Nanobody replacements against a PilZ domain-containing protein from Myxococcota

Target sequence: MTLGAITIAQGGQGEALAFAGEVLHVVIERAYAPGAPLSITLAREAGALSLSGKTIGSKRREDGRFDVRVRLVSLRREDRATLEALAAVRG

Starting nanobody, numbered sequentially like the target: QVQLVESGGGLVQPRGSLRLSCAASGFTFPIALWSWYRQAPGKEREMVSTIIVSTGTTNYSDSVKGRFTISRDNAKNTVYLHMNSLKPEDTAVYYCNALTRFSEPWGQGTQVTVSS

The two are predicted to dock like this:
């Protein structure tokens, strides 16, 4: 079960799979160079999360999508709590 | 299906106190996070307070820090919002939200009105 659907302002969409240690693991249609800034919207029934971060790396999957790890920056305490709770019950 | 019911709202004088309750029923999975939100006329819904069930960690918006306290009663599957030193700016419909494995249900809301 994923943490939720995401869209990337810089392009692409997909799903958030996991969150730990300020790193969000996503699966999306394209790769990004390490260090690339990303603006991510994570869809939720209770209201979308707007997240900012920098890519750590991208790996191509067998299905042609990419596993992308994103180090989140300027993460608000309440958004961290939400992501931790999502990861605990859906990750 | 998880259902949330808020109660405890009402009309109160400035600097008064209220306790809101949110009771959960009909659930098959644990609640991971309880949240209180509020929405005043003409404004967007905003976070007031959250509590993580597993750790007891609480968060508060800056506008309510020091005045509001979130707590819960595990045995009753209920979360509370203790509101002290109420101001007219706290007038809003207060909503409870719960994060579960499969859903994030909202309650219907309870009106809090602080007279000026």
């Amino acid at each position: 079960m994923t943490l939720g659907a995401i869209t990337i302002a810089q392009g692409g969409q997909g799903e958030a799979l996991a969150f730990a240690g300020e790193v969000l693991h996503v699966v999306i249609e394209r790769a990004y160079a390490p260090g690339a800034p990303l603006s991510i919207t994570l869809a939720r029934e209770a209201g979308a999360l707007s997240l900012s971060g920098k890519t750590i790396g991208s790996k191509r999957r067998e299905d042609g999508r990419f596993d992308v790890r994103v180090r989140l920056v300027s993460l608000r305490r309440e958004d961290r709590a939400t992501l931790e709770a999502l990861a605990a019950v859906r990750g | 299906q998880v259902q949330l019911v808020e109660s405890g709202g009402g009309l109160v004088q400035p600097r008064g106190s209220l306790r809101l309750s949110c009771a959960a029923s009909g659930f098959t999975f644990p609640i991971a996070l309880w949240s209180w939100y509020r929405q005043a006329p003409g404004k967007e819904r905003e976070m007031v307070s959250t509590i993580i069930v597993s750790t007891g960690t609480t968060n508060y918006s800056d506008s309510v820090k020091g005045r509001f306290t979130i707590s819960r009663d595990n045995a009753k599957n209920t979360v509370y919002l203790h509101m002290n030193s109420l101001k007219p700016e706290d007038t809003a419909v207060y909503y409870c939200n719960a994060l579960t494995r499969f859903s994030e249900p909202w309650g219907q809301g309870t009106q809090v009105t602080v007279s000026s």

All structures were modelled, and every verdict on binding is a prediction drawn from scoring those models, not a measurement.

Trial 1. The replacement p.Arg101Phe was made in CDR3 of the starting nanobody. Arg101 had packed against target Met1 and Val89, with one hydrogen bond to the Val89 backbone and another from its own backbone to target Arg90. Predicted binding was much weaker, and the starting design remained the parent sequence. Phe101 kept the packing and the Arg90 bond, but its ring could not donate a hydrogen bond to Val89, which probably explained the loss.

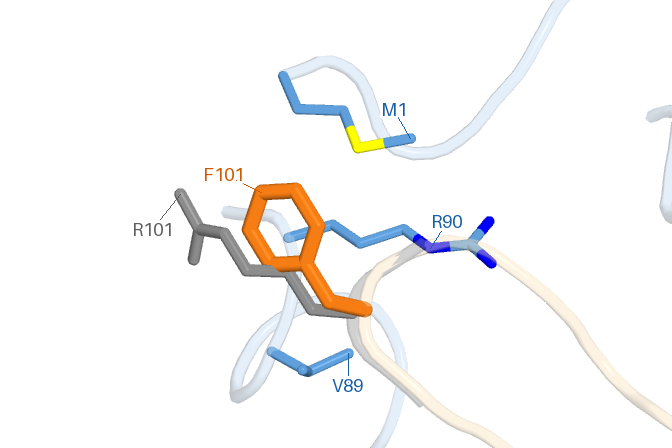
Close-up of p.Arg101Phe with target Met1, Val89 and Arg90, showing the old side chain in gray, the new one in orange and target residues in blue. Only one of the repeated predictions is pictured each time, with dashes for its possible hydrogen bonds; the text follows the consensus of the predictions, so the two can differ.

Trial 2. In p.Leu99Tyr, a phenol ring replaced a CDR3 leucine that had rested on Ala85 and Leu86 of a target helix. The variant was far inferior by the score and was discarded. It had no reliable bound pose, so no new contacts could be assigned. The long, rigid ring may not have fitted where leucine did.

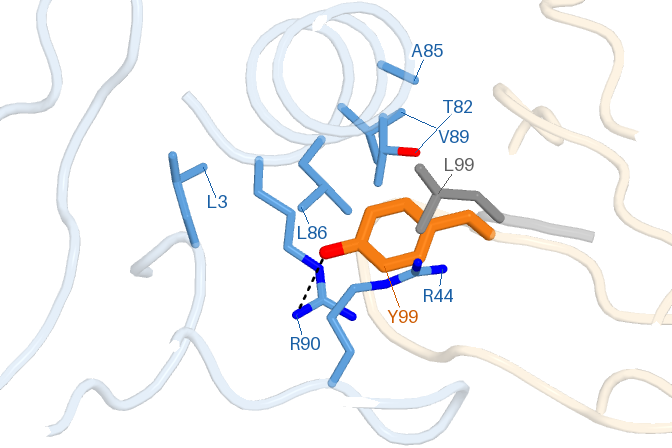
Position 99 in p.Leu99Tyr, with nearby target residues including Ala85, Leu86 and Val89.

Trial 3. The replacement p.Glu104Asp shortened an acidic CDR3 side chain. Glu104 had formed a salt bridge with target Arg44, packed against Arg44 and Ala46, and hydrogen-bonded through its backbone to Glu45. Predicted binding was stronger, and this variant became the parent sequence. Asp104 kept the salt bridge and backbone bond, packed on Glu45 and Ala46, and added a hydrogen bond to the Ala46 backbone. Binder Trp106 also bonded to that backbone, and binder Leu33 gained target Ala81 and Thr82, although binder Asn59 lost its hydrogen bond to target Arg77. The shorter acid seemed to let the nanobody sit closer to the target loop.

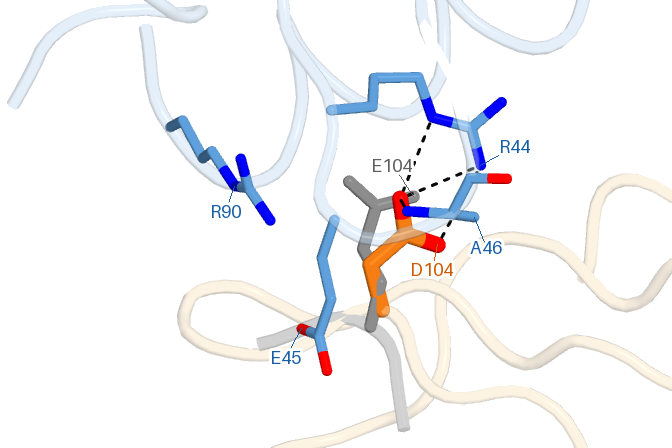
The p.Glu104Asp site beside target Arg44, Glu45, Ala46 and Arg90.

Trial 4. Two CDR3 positions changed in p.Asn97Ile + p.Leu99Tyr. Asn97 had hydrogen-bonded to target Arg44, and Leu99 had lain against Ala85 and Leu86. By the score, the pair was far inferior to the parent sequence, and it was dropped. The pose shifted, with both new residues touching target Ala46. Binder Leu33 left the helix, while binder Phe29 reached target Met1 and Gly91 and binder Pro30 reached Val89. Tyrosine had already fared badly alone, so the cost of losing Asn97 could not be separated.

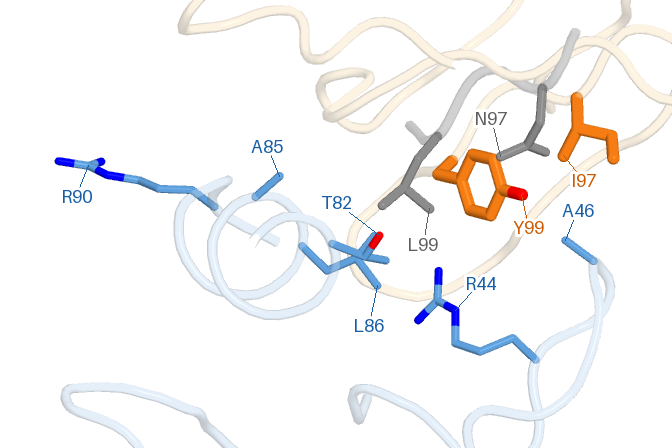
View of p.Asn97Ile + p.Leu99Tyr with target residues including Arg44, Ala46, Ala85 and Leu86.

Trial 5. The combination p.Arg101Leu + p.Asp104Glu altered the arginine at target Met1, Val89 and Arg90, and restored glutamate opposite the Arg44–Ala46 loop. Much weaker binding was predicted, and neither replacement was kept. Leu101 packed on all three neighbours but lacked the hydrogen bond to the Val89 backbone. Glu104 held the salt bridge, yet both bonds to the Ala46 backbone disappeared, as did binder Leu33's contacts with target Ala81 and Thr82. Both replacements plausibly contributed.

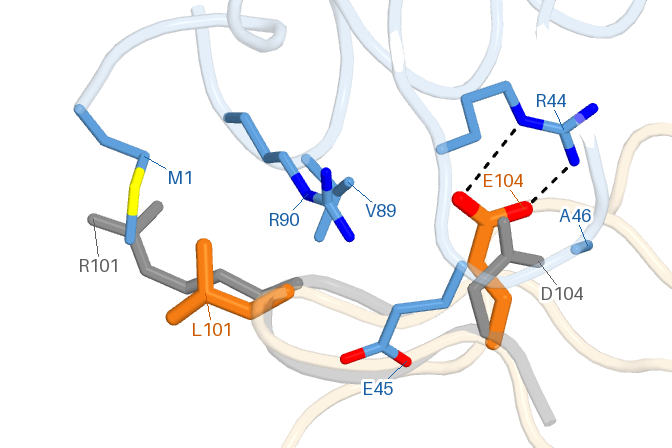
The sites of p.Arg101Leu + p.Asp104Glu, with target Met1, Val89, Arg90 and the Arg44–Ala46 loop.

Trial 6. With p.Arg101Met, a flexible, uncharged chain replaced the arginine that had packed on target Met1 and Val89 and bonded to the Val89 backbone. The result was inferior by the score, so Arg101 stayed. Met101 retained the Met1 contact and the backbone bond to Arg90 but lost both interactions with Val89. Every replacement tried here had removed the same hydrogen bond, suggesting that arginine's polar tip mattered.

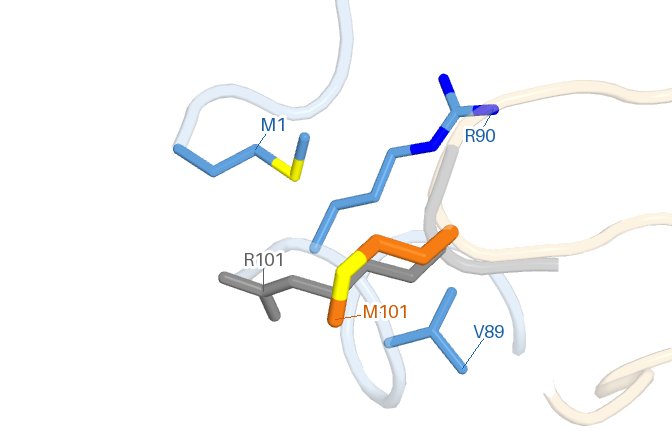
Close-up of p.Arg101Met near target Met1, Val89 and Arg90.

Trial 7. In CDR1, p.Leu33Ser put a small polar residue in place of a leucine that had covered target Ala81, Thr82 and Ala85. Predicted binding became much weaker, and the parent sequence was retained. The model found no dependable placement for the nanobody. Serine was probably too short and too polar to cover this largely nonpolar face of the helix.

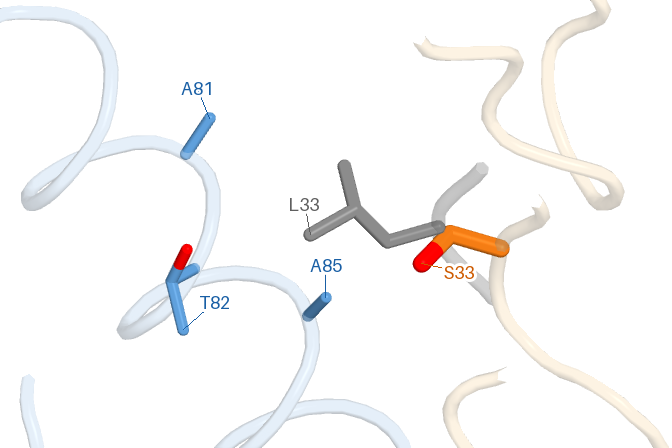
The p.Leu33Ser site facing target Ala81, Thr82 and Ala85.

Trial 8. The replacement p.Thr50Leu enlarged a CDR2 residue that had only grazed target Glu78 and Ala81. The variant was about level with the parent sequence by the score and was not adopted. Leu50 packed against both residues. The added contact brought no evident benefit, perhaps because part of it set a nonpolar group against a charged one.

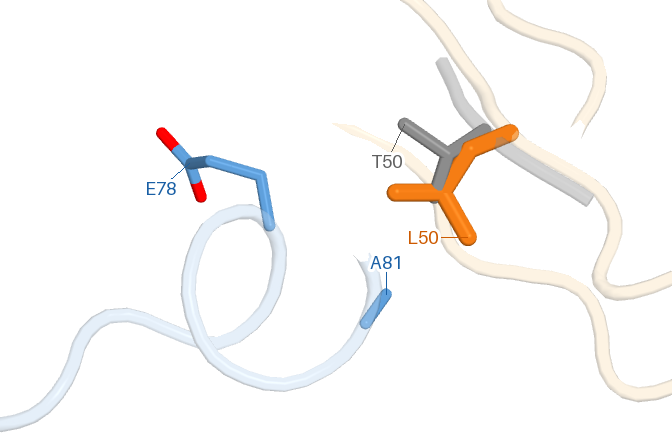
Position 50 in p.Thr50Leu, next to target Glu78 and Ala81.

Trial 9. In p.Leu33Tyr, an aromatic side chain took over from the CDR1 leucine on target Ala81, Thr82 and Ala85. It proved far inferior by the score, and Leu33 was kept. Tyr33 packed on both alanines and hydrogen-bonded to Thr82, while binder Asp104 gained a bond to the target Glu45 backbone. These contacts did not explain the decline. Together with the serine result, it suggested a preference for a medium-sized aliphatic residue.

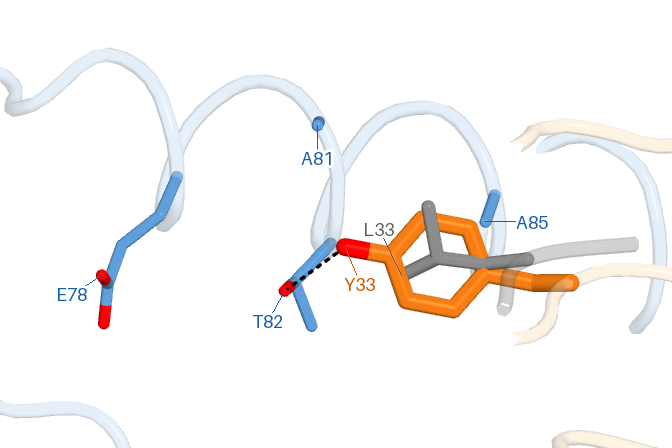
View of p.Leu33Tyr with target Glu78, Ala81, Thr82 and Ala85.

Trial 10. The replacement p.Thr100Ser removed a methyl group from a CDR3 residue whose backbone had hydrogen-bonded to target Arg90. Stronger binding was predicted, and Ser100 joined Asp104 in the parent sequence. Serine made only glancing contact with Val89 and Arg90, without that bond, and binder Ala32 no longer packed on target Val89. The contacts did not account for the gain, though an unbranched residue may have let the loop settle more easily.

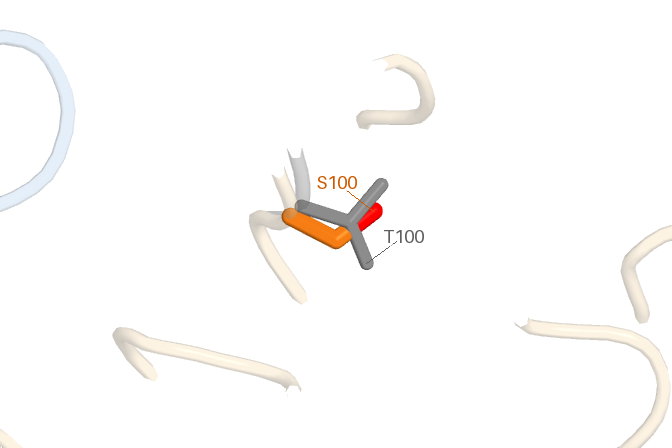
Close-up of p.Thr100Ser, with no target residue near enough to be drawn.

Trial 11. The pair p.Asn59Gln + p.Asp104Phe changed CDR2 and CDR3 together. Asn59 had lain against target Arg77, and Asp104 had held the Arg44–Ala46 loop through packing, hydrogen bonds and a salt bridge. Predicted binding was far weaker, and both replacements were discarded. No credible pose emerged. Exchanging the acid for a bulky ring was the likelier cause, although neither replacement was tested alone.

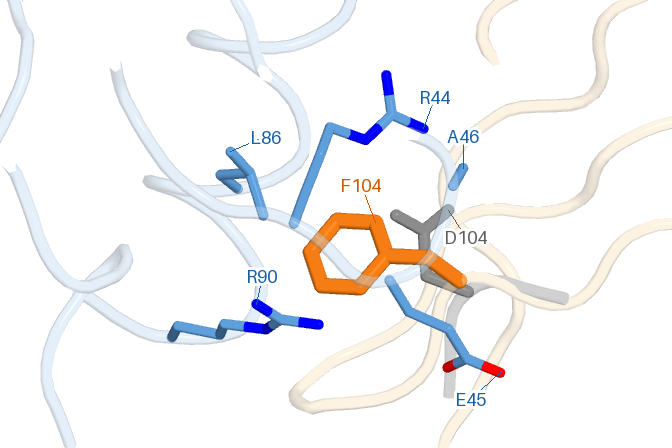
The p.Asp104Phe replacement laid onto the parent's pose, with target residues including Arg44, Glu45 and Ala46.

Trial 12. A single replacement, p.Asp104Thr, put a small neutral residue where aspartate had paired with target Arg44 and bonded to Glu45 and Ala46. By the score it was greatly inferior, leaving the parent sequence unchanged. The bound arrangement was again uncertain. Threonine could not form a salt bridge, so a short polar side chain apparently was not enough without the negative charge.

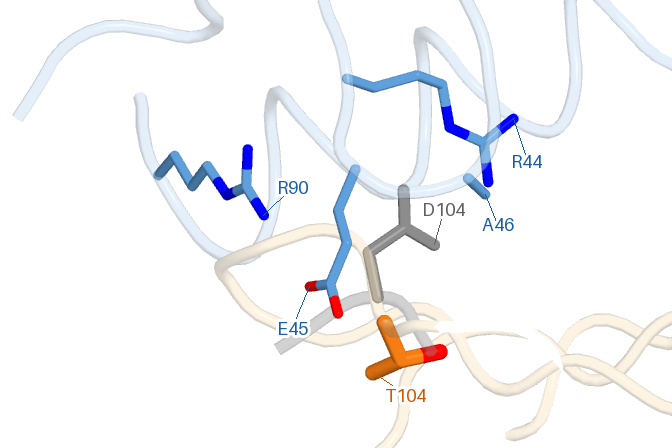
The p.Asp104Thr variant superimposed on the parent's pose, beside target Arg44, Glu45, Ala46 and Arg90.

Trial 13. In p.Leu99Trp, the largest aromatic side chain replaced the CDR3 leucine on target Ala85 and Leu86. The prediction was for much weaker binding, and the variant was set aside. It gave no trustworthy pose. As with tyrosine, the ring system was probably too bulky for the space against the helix.

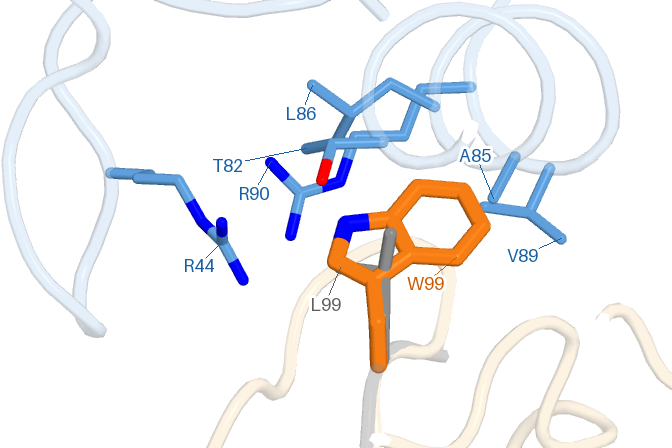
The p.Leu99Trp variant placed in the parent's pose, among target residues including Ala85, Leu86 and Val89.

Trial 14. The replacement p.Leu99Asp introduced an acid at the same contact with target Ala85 and Leu86. This variant was far inferior by the score and was not carried forward. Its position on the target could not be modelled with confidence. Excess bulk could not be the cause here. More likely, the nonpolar patch offered nothing to repay burying a carboxylate.

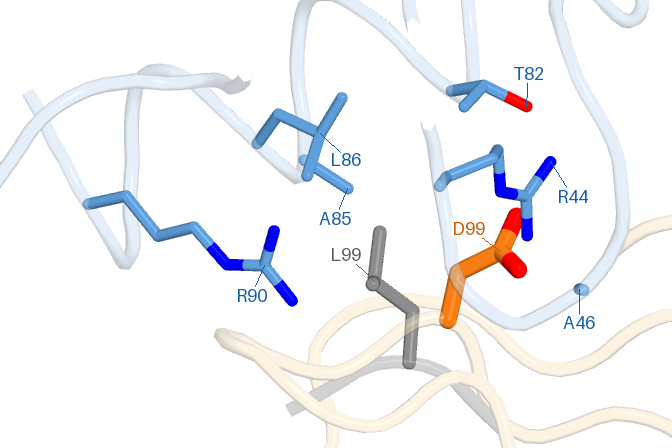
The p.Leu99Asp variant overlaid on the parent's pose, with target residues including Arg44, Ala85, Leu86 and Arg90.

Trial 15. Two hydrophobic residues became polar in p.Phe29Glu + p.Ile52Asn. Phe29 in CDR1 had made no consistent target contact, while Ile52 in CDR2 had packed on target Ala81. The pair was superior by the score, and both replacements entered the parent sequence. Neither new residue touched the target consistently. Binder Met47 gained target Arg77, and binder Asp104 formed a backbone-to-backbone hydrogen bond with target Ala46, while binder Leu33 lost target Thr82. The benefit may have come from a small adjustment in seating, and it could not be credited to either replacement alone.

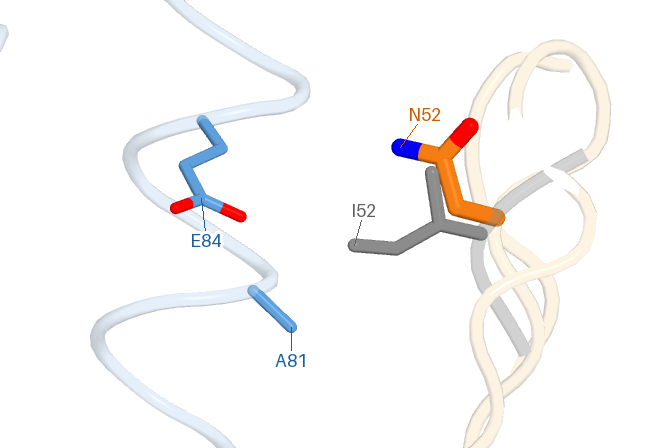
The p.Ile52Asn site with target Ala81 and Glu84.

Trial 16. With p.Asn59Glu, a negative charge was placed on the CDR2 residue that had packed against target Arg77. Predicted binding was essentially unchanged, so Asn59 remained. Glu59 also packed on Arg77 but formed no salt bridge. Merely bringing opposite charges close together seemed to offer little at this site.

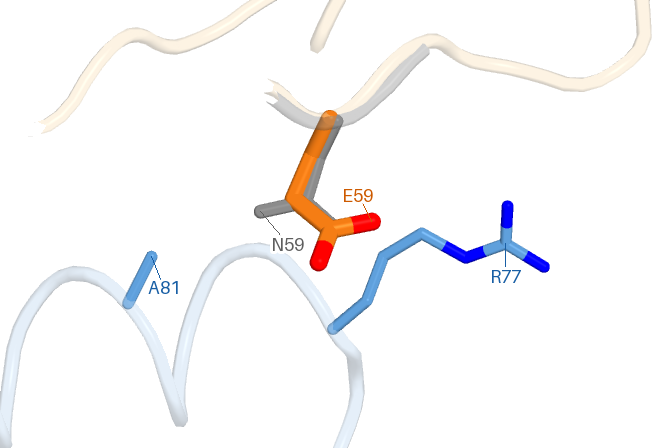
Close-up of p.Asn59Glu beside target Arg77 and Ala81.

Trial 17. The replacement p.Leu99Phe set a purely hydrophobic ring in place of the leucine on target Ala85 and Leu86. Binding was predicted to be much weaker, and leucine was retained. Phe99 kept both contacts and extended to Val89 and Arg90. However, binder Met47 lost target Arg77, and the backbone-to-backbone bond between binder Asp104 and target Ala46 disappeared. The larger side chain may have won local contact by unseating other parts of the nanobody.

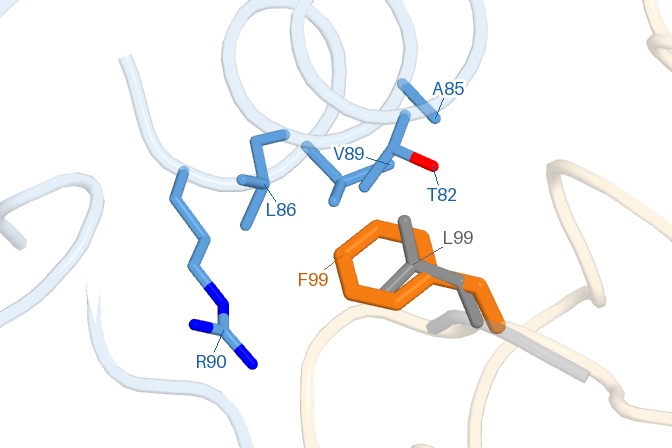
View of p.Leu99Phe against target Thr82, Ala85, Leu86, Val89 and Arg90.

Trial 18. In p.Thr50Ile + p.Pro105Val, both replaced residues had been marginal contacts: Thr50 in CDR2 had brushed target Ala81, and Pro105 in CDR3 had brushed target Glu45. The variant was inferior by the score and was not kept. Ile50 packed on Glu78 and Ala81, whereas Val105 had no lasting contact. Binder Met47 and Asn59 both lost target Arg77, and the backbone-to-backbone bond between binder Asp104 and target Ala46 was lost too. Since leucine at position 50 had been neutral, removing proline's constraint on the loop was a plausible but unproven cause.

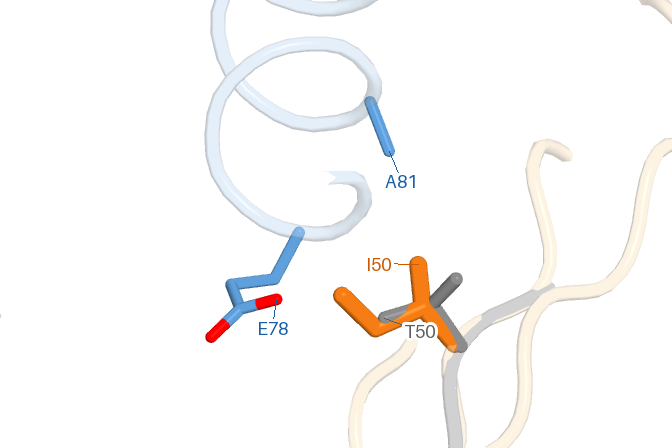
The p.Thr50Ile site with target Glu78 and Ala81.

The best design overall came from trial 15 and carried p.Phe29Glu + p.Ile52Asn + p.Thr100Ser + p.Asp104 in place of Glu104 (p.Glu104Asp). It was far superior to the starting nanobody by the score, and its interface was modelled with confidence.

Final sequence: QVQLVESGGGLVQPRGSLRLSCAASGFTEPIALWSWYRQAPGKEREMVSTINVSTGTTNYSDSVKGRFTISRDNAKNTVYLHMNSLKPEDTAVYYCNALSRFSDPWGQGTQVTVSS

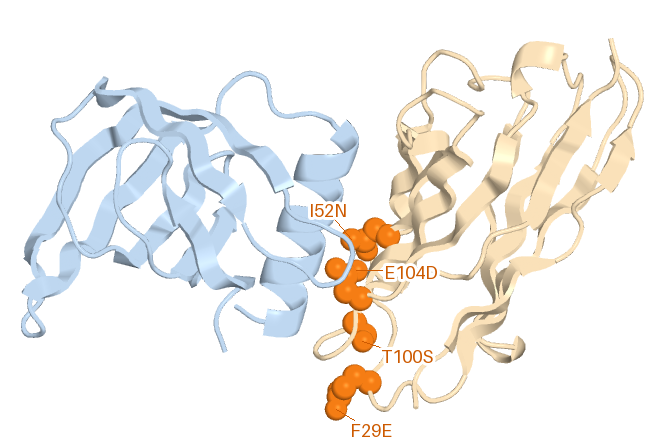
The whole final complex, with the target in pale blue, the nanobody in pale orange and side chains that differ from the start as orange spheres.

The predictions favored a binder that joined polar contacts on the target's Arg44–Ala46 loop to compact hydrophobic packing on its helix. At the loop, binder position 104 did best with a short acid that paired with Arg44 and bonded to the Ala46 backbone, supported by binder Asn97 and Trp106. On the helix, leucine was preferred at binder position 33, over target Ala81 and Ala85, and at position 99, over Ala85 and Leu86. Position 101 favored arginine, which could both pack on target Met1 and Val89 and bond to the Val89 backbone.

Binder Met47, Asn59, Tyr60 and Asp62 met target Arg77 in the final model, with Asp62 forming a salt bridge, though only position 59 was varied. Serine was favored over threonine at binder position 100, and polar residues at 29 and 52 were favored as a pair, without clear explanation from their own contacts.

The predictions argued against aromatic or small polar residues at positions 33 and 99, nonpolar replacements at 101, and loss of the charge at 104. Extra contact alone, as with Leu50 or Phe99, did not strengthen predicted binding.